# Fitting a minibinder to a CsoR family regulator

One leucine near the target's C-terminus meets three binder side chains at once in the starting design. It lies on a helical surface of nonpolar residues bordered by charged ones. The target is a CsoR family transcriptional regulator from Bacillota, possibly just one domain of it, and the binder is a 91-residue helical miniprotein.

Target sequence: MEKELNELPLVPEGESCDHVSGRKSHHSEVTKKNLVTRLNRIEGQIRGIKGLIEKDTYCDDVITQISATQSALNSVAKILLEGHLKSCVVERIQENDLEVVDELLVTVQRLMKK

Starting binder: SSPAEEILRRLDHPDAGEVLYRLGVILADTYRRQRASGRDDPATRANLRRARRLIPAIRRAMERRARRHPGDPTLRRDARDFARRARRALQ

Predicted starting complex, target first:
Amino acid sequence: MEKELNELPLVPEGESCDHVSGRKSHHSEVTKKNLVTRLNRIEGQIRGIKGLIEKDTYCDDVITQISATQSALNSVAKILLEGHLKSCVVERIQENDLEVVDELLVTVQRLMKK
Amino acid sequence: SSPAEEILRRLDHPDAGEVLYRLGVILADTYRRQRASGRDDPATRANLRRARRLIPAIRRAMERRARRHPGDPTLRRDARDFARRARRALQ
């Protein structure tokens, strides 16, 4: 089974919700470094697409690289969302603040455009 | 009706499955703990009422998505598992 119902990981040190101080999300330094590294790679992918266009690369090949870049961005968004679920959403639900569920589902709707 | 319930009725994107499942498990577990705690303050009562509405809405959303995407057996397994958890939590 790919999902195990009781395997929610412990919240790493430094990952918490600070909903009192203006709705900031606090990820661990490890998670932030991973996300920034992925975004740096995406910057390189975008520069690569620019080069392909400048060289008049065949349209299908350029669109394939655009699709790969979109997938990489979706991965960043899913990592952010998973971290938010495991830290801020869990914390606020346990504090009797179910408004976070509304906020989360609006965000999911935007990410998935439905 | 709340924004959450409205979104849940319309959300059938296949990539939403992981979020729905994790959210549902968190809500069902929190609901069970809050009921077992015996706390009866107004905030706890309001959260219990809201969770009672949200848990079935999440179950229905998961079931609908499993029907719309039969090629992904994970969706069906997660929906069945959550339905069991929801029933236990809401007893």

All structures and binding effects here are computed, not measured. Each candidate is made from the template, meaning the best design so far, and compared with it.

## Candidate 1: L8M

Q: Is L8M predicted to be harmful or helpful?

A: Harmful, apparently. Leu8, in the binder's first helix, rests against target Leu105, that shared leucine. With methionine, the binder has no reliably modeled placement on the target. Both residues are nonpolar, so leucine's compact, branched shape may matter.

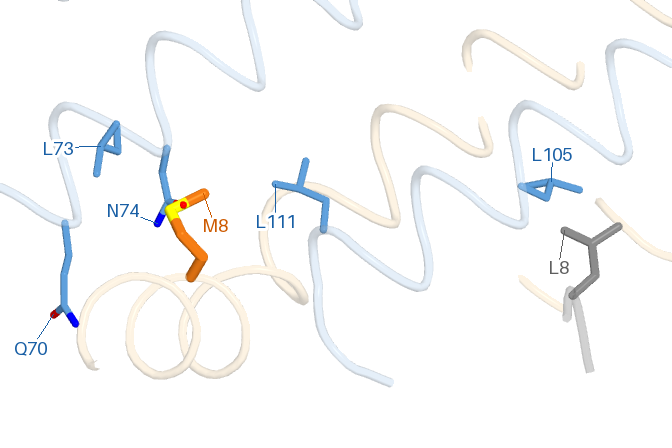
L8M laid onto the template's pose near target Leu105 and Leu111, with the old side chain gray, the new one orange and target residues blue. Only one of the repeated predictions is pictured each time, with dashes for its possible hydrogen bonds; the discussion ignores those that don't recur across predictions.

## Candidate 2: L27V

Q: Does the L27V variant retain, exceed or fall short of the template's predicted binding?

A: It falls short. Leu27, in the binder's second helix, spans target Ile93 and Val101. Valine is one carbon shorter and less suited to a helix, and may fail to reach both. The modeled complex is too uncertain to confirm this.

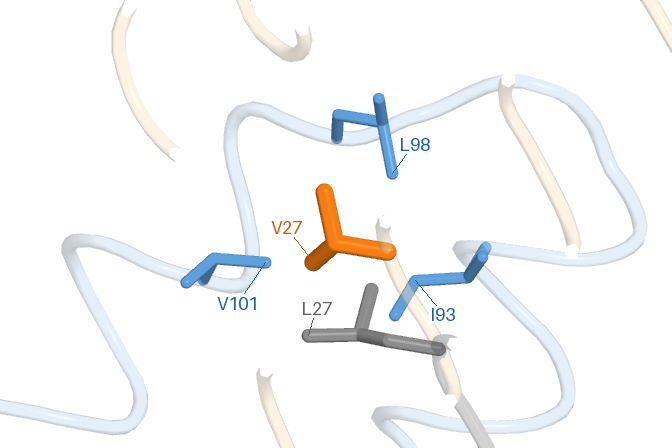
L27V beside target Ile93, Leu98 and Val101.

## Candidate 3: I7T+L11I+Y21S

Q: Is I7T+L11I+Y21S likely to make the binder stickier toward the target?

A: No, likely less sticky, and no dependable binding arrangement emerges. In the template, Ile7 of the first helix touches target Leu105, Val106 and Gln109, while Leu11 in the following loop covers target Val108. Tyr21, in the second helix, has no steady partner on the target.

Threonine brings a hydroxyl to a mostly greasy patch, isoleucine shifts the branch point at position 11, and serine removes an aromatic ring. Any of these could contribute.

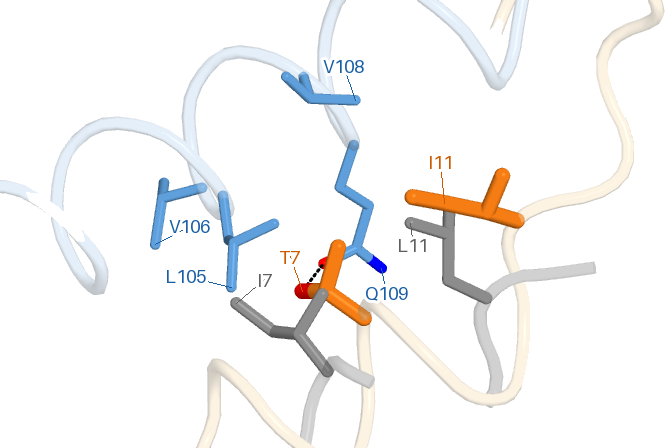
I7T and L11I beside target Leu105, Val106, Val108 and Gln109.

## Candidate 4: L23V

Q: Should we expect L23V to hurt or help?

A: It appears to hurt. From the binder's second helix, Leu23 nestles among target Val101, Leu104 and Leu105. The valine variant cannot be placed with confidence. A shorter side chain plausibly leaves this nonpolar hollow underfilled.

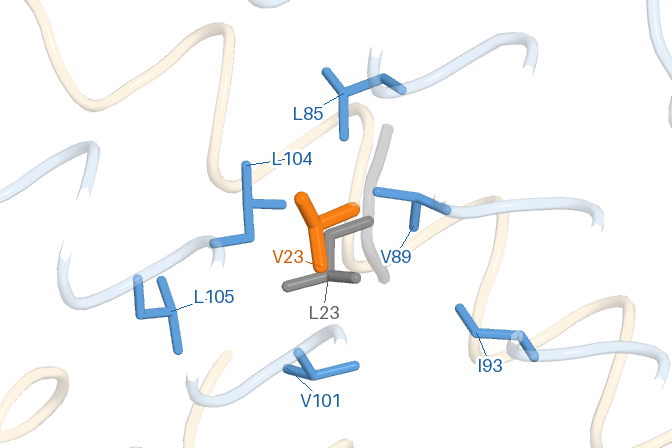
L23V with target Leu85, Val101, Leu104 and Leu105.

## Candidate 5: L27A

Q: Does L27A match, beat or trail the template in predicted binding?

A: It trails. Alanine leaves only a methyl group where binder Leu27 bridges target Ile93 and Val101, and the binding arrangement again becomes uncertain. Together with the valine result, this suggests that the position needs leucine's reach.

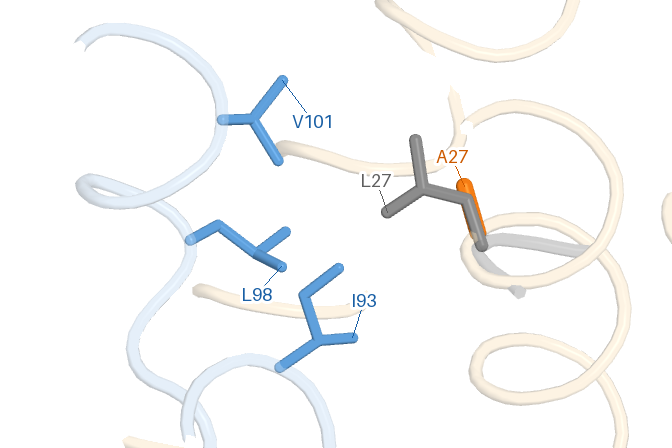
L27A laid onto the template's pose near target Ile93, Leu98 and Val101.

## Candidate 6: I7L

Q: Is I7L likely to tighten the binder's grip?

A: No, it likely loosens it. Leucine has the same atoms as isoleucine but branches farther from the backbone. That may spoil binder Ile7's fit against target Leu105, Val106 and Gln109, although the variant's placement is too doubtful to show how. Even a swap that preserves size and greasiness can carry a predicted cost.

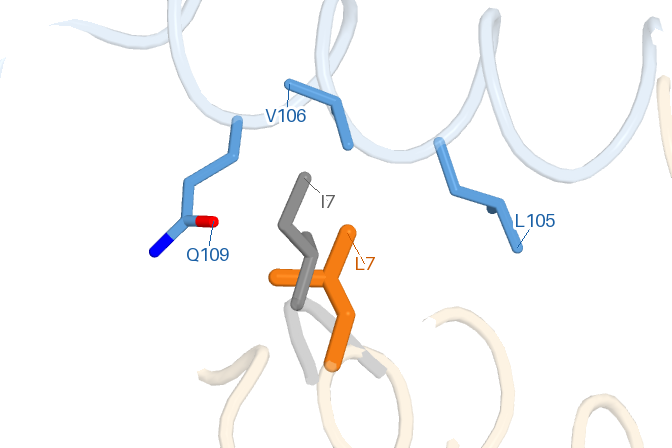
I7L beside target Leu105, Val106 and Gln109.

## Candidate 7: S2V+N47L+R50F

Q: Is S2V+N47L+R50F harmful or helpful in the predictions?

A: Harmful, it seems, with no trustworthy complex to inspect. Binder Ser2, near the N-terminus, only grazes target Asp102. In the third helix, Asn47 hydrogen-bonds to the side chain and backbone of target Asn96 and touches Leu98. Binder Arg50 also lies against Leu98 and forms a salt bridge with Asp102.

Leucine and phenylalanine side chains cannot replace those polar bonds. That is a plausible cause, but the three mutations cannot be judged separately.

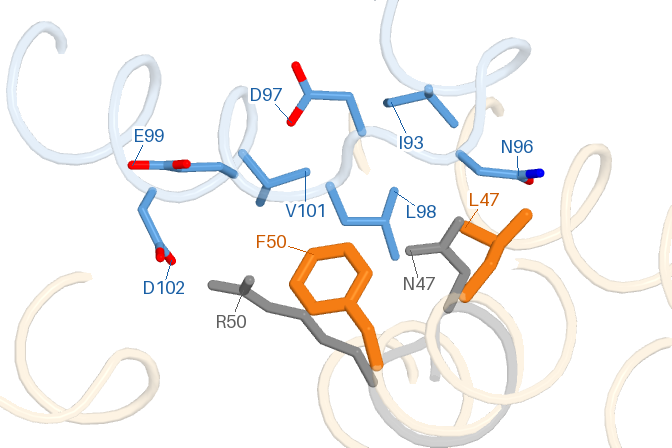
N47L and R50F laid onto the template's pose near target Asn96, Leu98 and Asp102.

## Candidate 8: L23R

Q: Does L23R retain, exceed or fall short of the template's modeled binding?

A: It falls short, and its position on the target is unresolved. Arginine brings a long, charged side chain to the spot where binder Leu23 meets target Val101, Leu104 and Leu105, none of which can offset a charge. With valine also faring worse, the hollow seems to need both the right size and nonpolar chemistry.

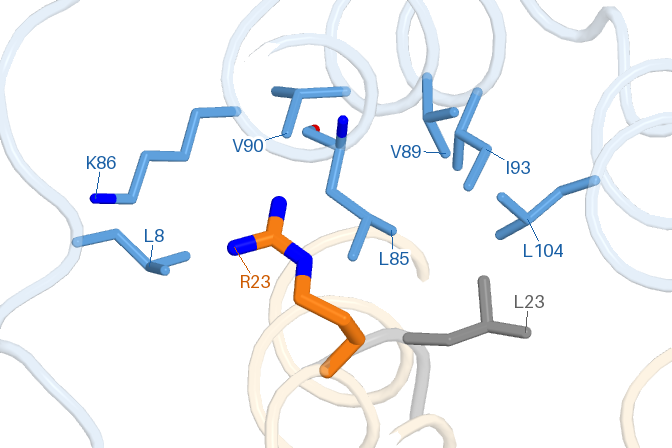
L23R laid onto the template's pose near target Leu85, Val89, Ile93 and Leu104.

## Candidate 9: T74S

Q: Is T74S likely to make the binder stickier?

A: Yes, likely stickier. Position 74, in the binder's fourth helix, makes no steady target contact as threonine or as serine, which lacks one methyl group. Elsewhere, binder Asp15 stops touching target Met112. The contacts do not explain the gain. This candidate becomes the template.

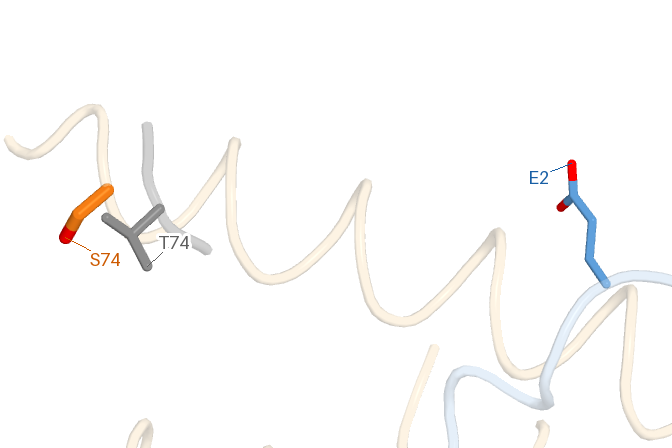
T74S with target Glu2.

## Candidate 10: R22L+D29N+T30N

Q: Is R22L+D29N+T30N expected to be harmful or helpful?

A: Helpful, apparently. All three mutations lie in the binder's second helix. Arg22 pairs with target Glu82 and touches Leu85, but also sits near the like charge of Lys86. Leucine gives up the salt bridge, removes that repulsion, and lies against both Leu85 and Lys86.

Binder Asp29 has no steady target contact, whereas the neutral Asn29 brushes target Leu5. Asn30 keeps threonine's contact with target Ile93 and adds a hydrogen bond to its backbone. Binder Ile26 also gains contact with target Leu85.

Better nonpolar coverage and the new bond could both help, though no single mutation can take the credit. All three join the template.

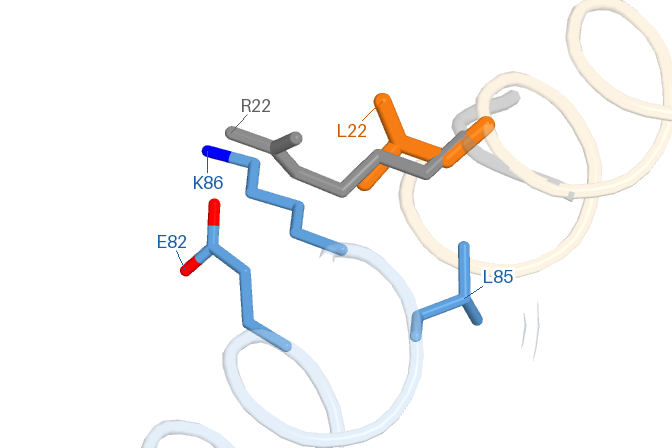
R22L beside target Glu82, Leu85 and Lys86.

## Candidate 11: D15Y+I26S+N47I

Q: Does D15Y+I26S+N47I keep, surpass or fall below the template's predicted binding?

A: It falls below. At the start of the binder's second helix, Asp15 forms a salt bridge with target Lys78 and a hydrogen bond to target Asn74. Tyrosine loses both, instead leaning on target Lys78, Leu81 and Leu111. Binder Ile26 covers target Leu85, Val90 and Ile93, while the small, polar serine reaches only Ile93. Isoleucine at binder position 47 still touches target Asn96 but cannot bond to its backbone.

Small gains elsewhere, including a hydrogen bond from binder Asn30 to target Asn96, apparently do not compensate. The lost packing and polar bonds are all suspects.

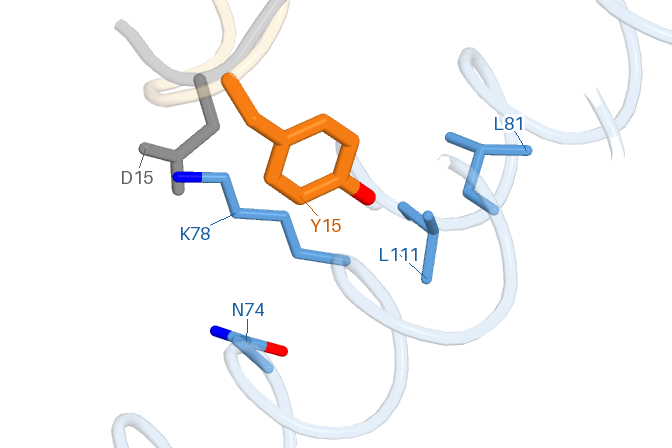
D15Y, with the old binder laid onto the new pose, near target Asn74, Lys78, Leu81 and Leu111.

## Candidate 12: R39M

Q: Is R39M likely to strengthen binding?

A: No, binding is likely about the same. Position 39 lies in the loop between the binder's second and third helices, and neither the charged arginine nor the nonpolar methionine steadily meets the target. Binder Asp15 regains contact with target Met112, to no evident benefit. The template keeps Arg39.

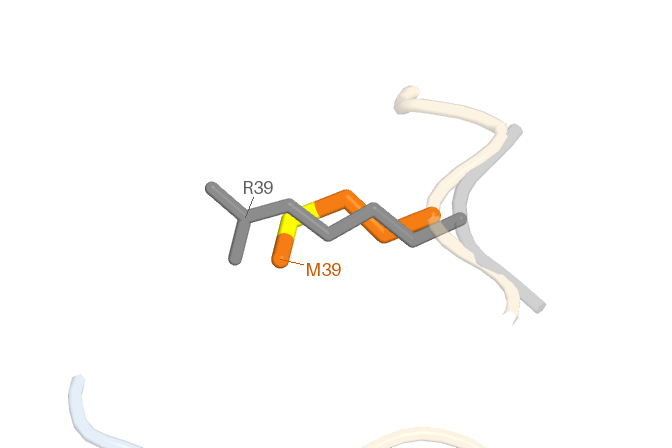
R39M, with the old binder laid onto the new pose and no target residue close enough to draw.

## Candidate 13: N47K

Q: Is N47K predicted to harm or help?

A: Neither, apparently. Lysine still touches target Asn96 but loses binder Asn47's hydrogen bond to that residue's backbone. Meanwhile, binder Arg50 gains a bond to the backbone of target Leu98, binder Gln34 settles against Asn96, and binder Leu54 leaves target Val101.

These shifts may cancel out. Asn47's bond seems dispensable here, so its loss alone may not explain candidates 7 and 11. The template stays unchanged.

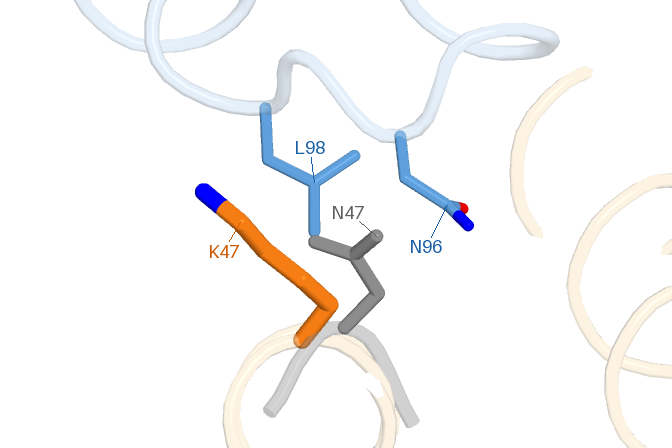
N47K beside target Asn96 and Leu98.

## Candidate 14: R65I

Q: Does R65I retain, exceed or fall short of the template's computed binding?

A: It exceeds it. Position 65, in the binder's third helix, has no steady target contact before or after. Elsewhere, binder Leu27 picks up target Val101, and binder Asp15 touches target Met112. Replacing the charged side chain might subtly adjust how the helices sit, but the contacts establish no cause. R65I enters the template.

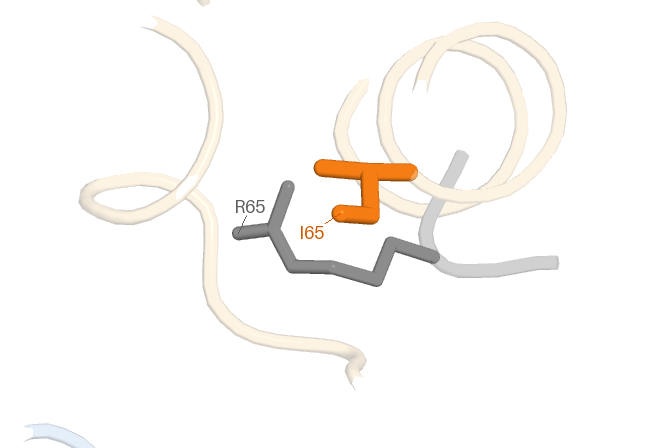
R65I, with no target residue close enough to draw.

## Candidate 15: S1G

Q: Is S1G likely to make the binder stickier?

A: No, likely unchanged. Glycine removes the side chain from the binder's first residue, which has no steady hold on the target in either form. Binder Asn47 gains contact with target Leu98 without an apparent advantage. Ser1 stays.

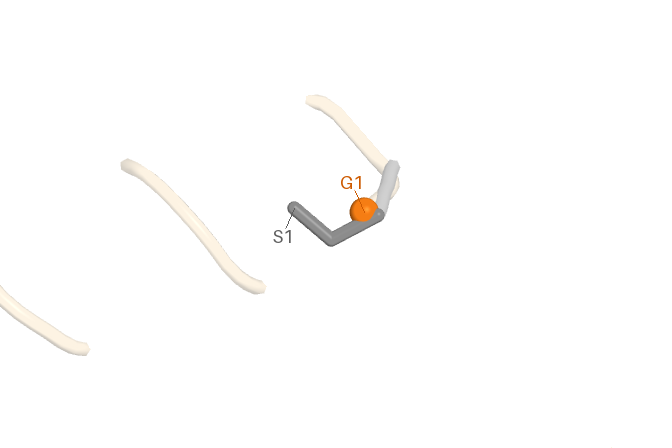
S1G, with no target residue near enough to show.

## Candidate 16: S74T

Q: Is S74T harmful or helpful to predicted binding?

A: Neither, it seems. This reverses candidate 9, and binder position 74 still makes no steady target contact. Binder Asn47 again picks up target Leu98. Serine's earlier advantage may depend on the rest of the sequence or reflect variation between predictions. The template keeps Ser74.

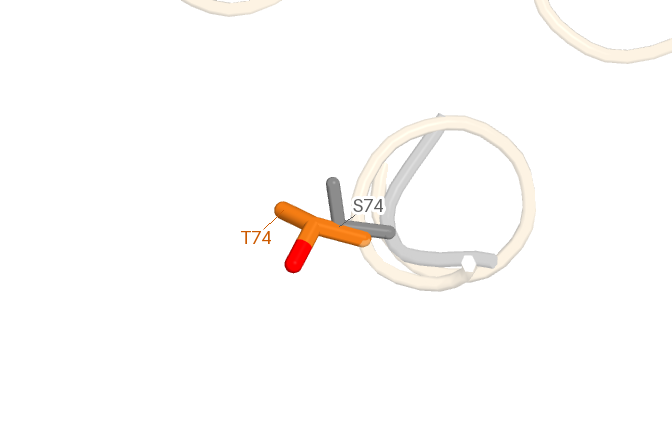
S74T, with no target residue close enough to draw.

## The resulting design

Candidate 14 is the best overall, carrying R22L+D29N+T30N+R65I+T74S. Its predicted binding is far better than the starting design's, and its interface is modeled with confidence.

Final binder: SSPAEEILRRLDHPDAGEVLYLLGVILANNYRRQRASGRDDPATRANLRRARRLIPAIRRAMERIARRHPGDPSLRRDARDFARRARRALQ

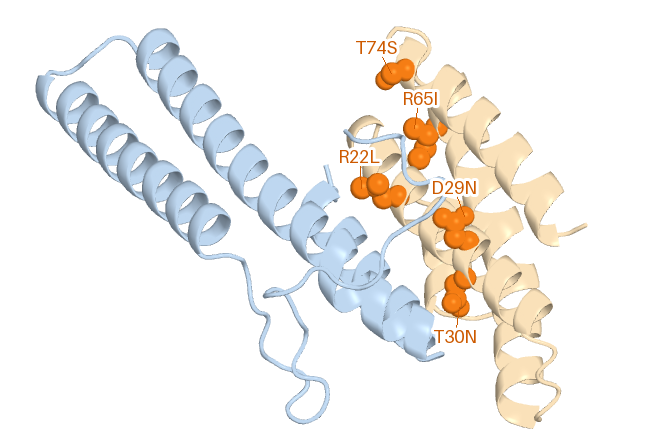
The whole final complex, with the target pale blue, the binder pale orange and side chains that differ from the start as orange spheres.

## What this target wants

The predictions favor closely fitted nonpolar side chains at the center. Binder Ile7, Leu8 and Leu23 converge on target Leu105, Leu27 spans target Ile93 and Val101, and Leu11 covers target Val108. Binder Leu22 and Ile26 extend this surface over target Leu85, although their positions are tested only in combinations.

Around the edge, the favored design uses polar partners. Binder Asp15 pairs with target Lys78, and Arg50 with target Glu99 and Asp102. Binder Asn29 bonds to the target backbone at Leu5 and Asn6, Asn30 at Ile93, and Arg33 at Gln94. Binder Gln34 and Asn47 hold target Asn96, with lysine tolerated at position 47.

The predictions argue against shortening binder Leu23 or Leu27, putting arginine at position 23, or assuming that similar nonpolar residues are interchangeable at positions 7 and 8. They also discourage, less decisively, replacing several polar edge residues with greasy ones at once.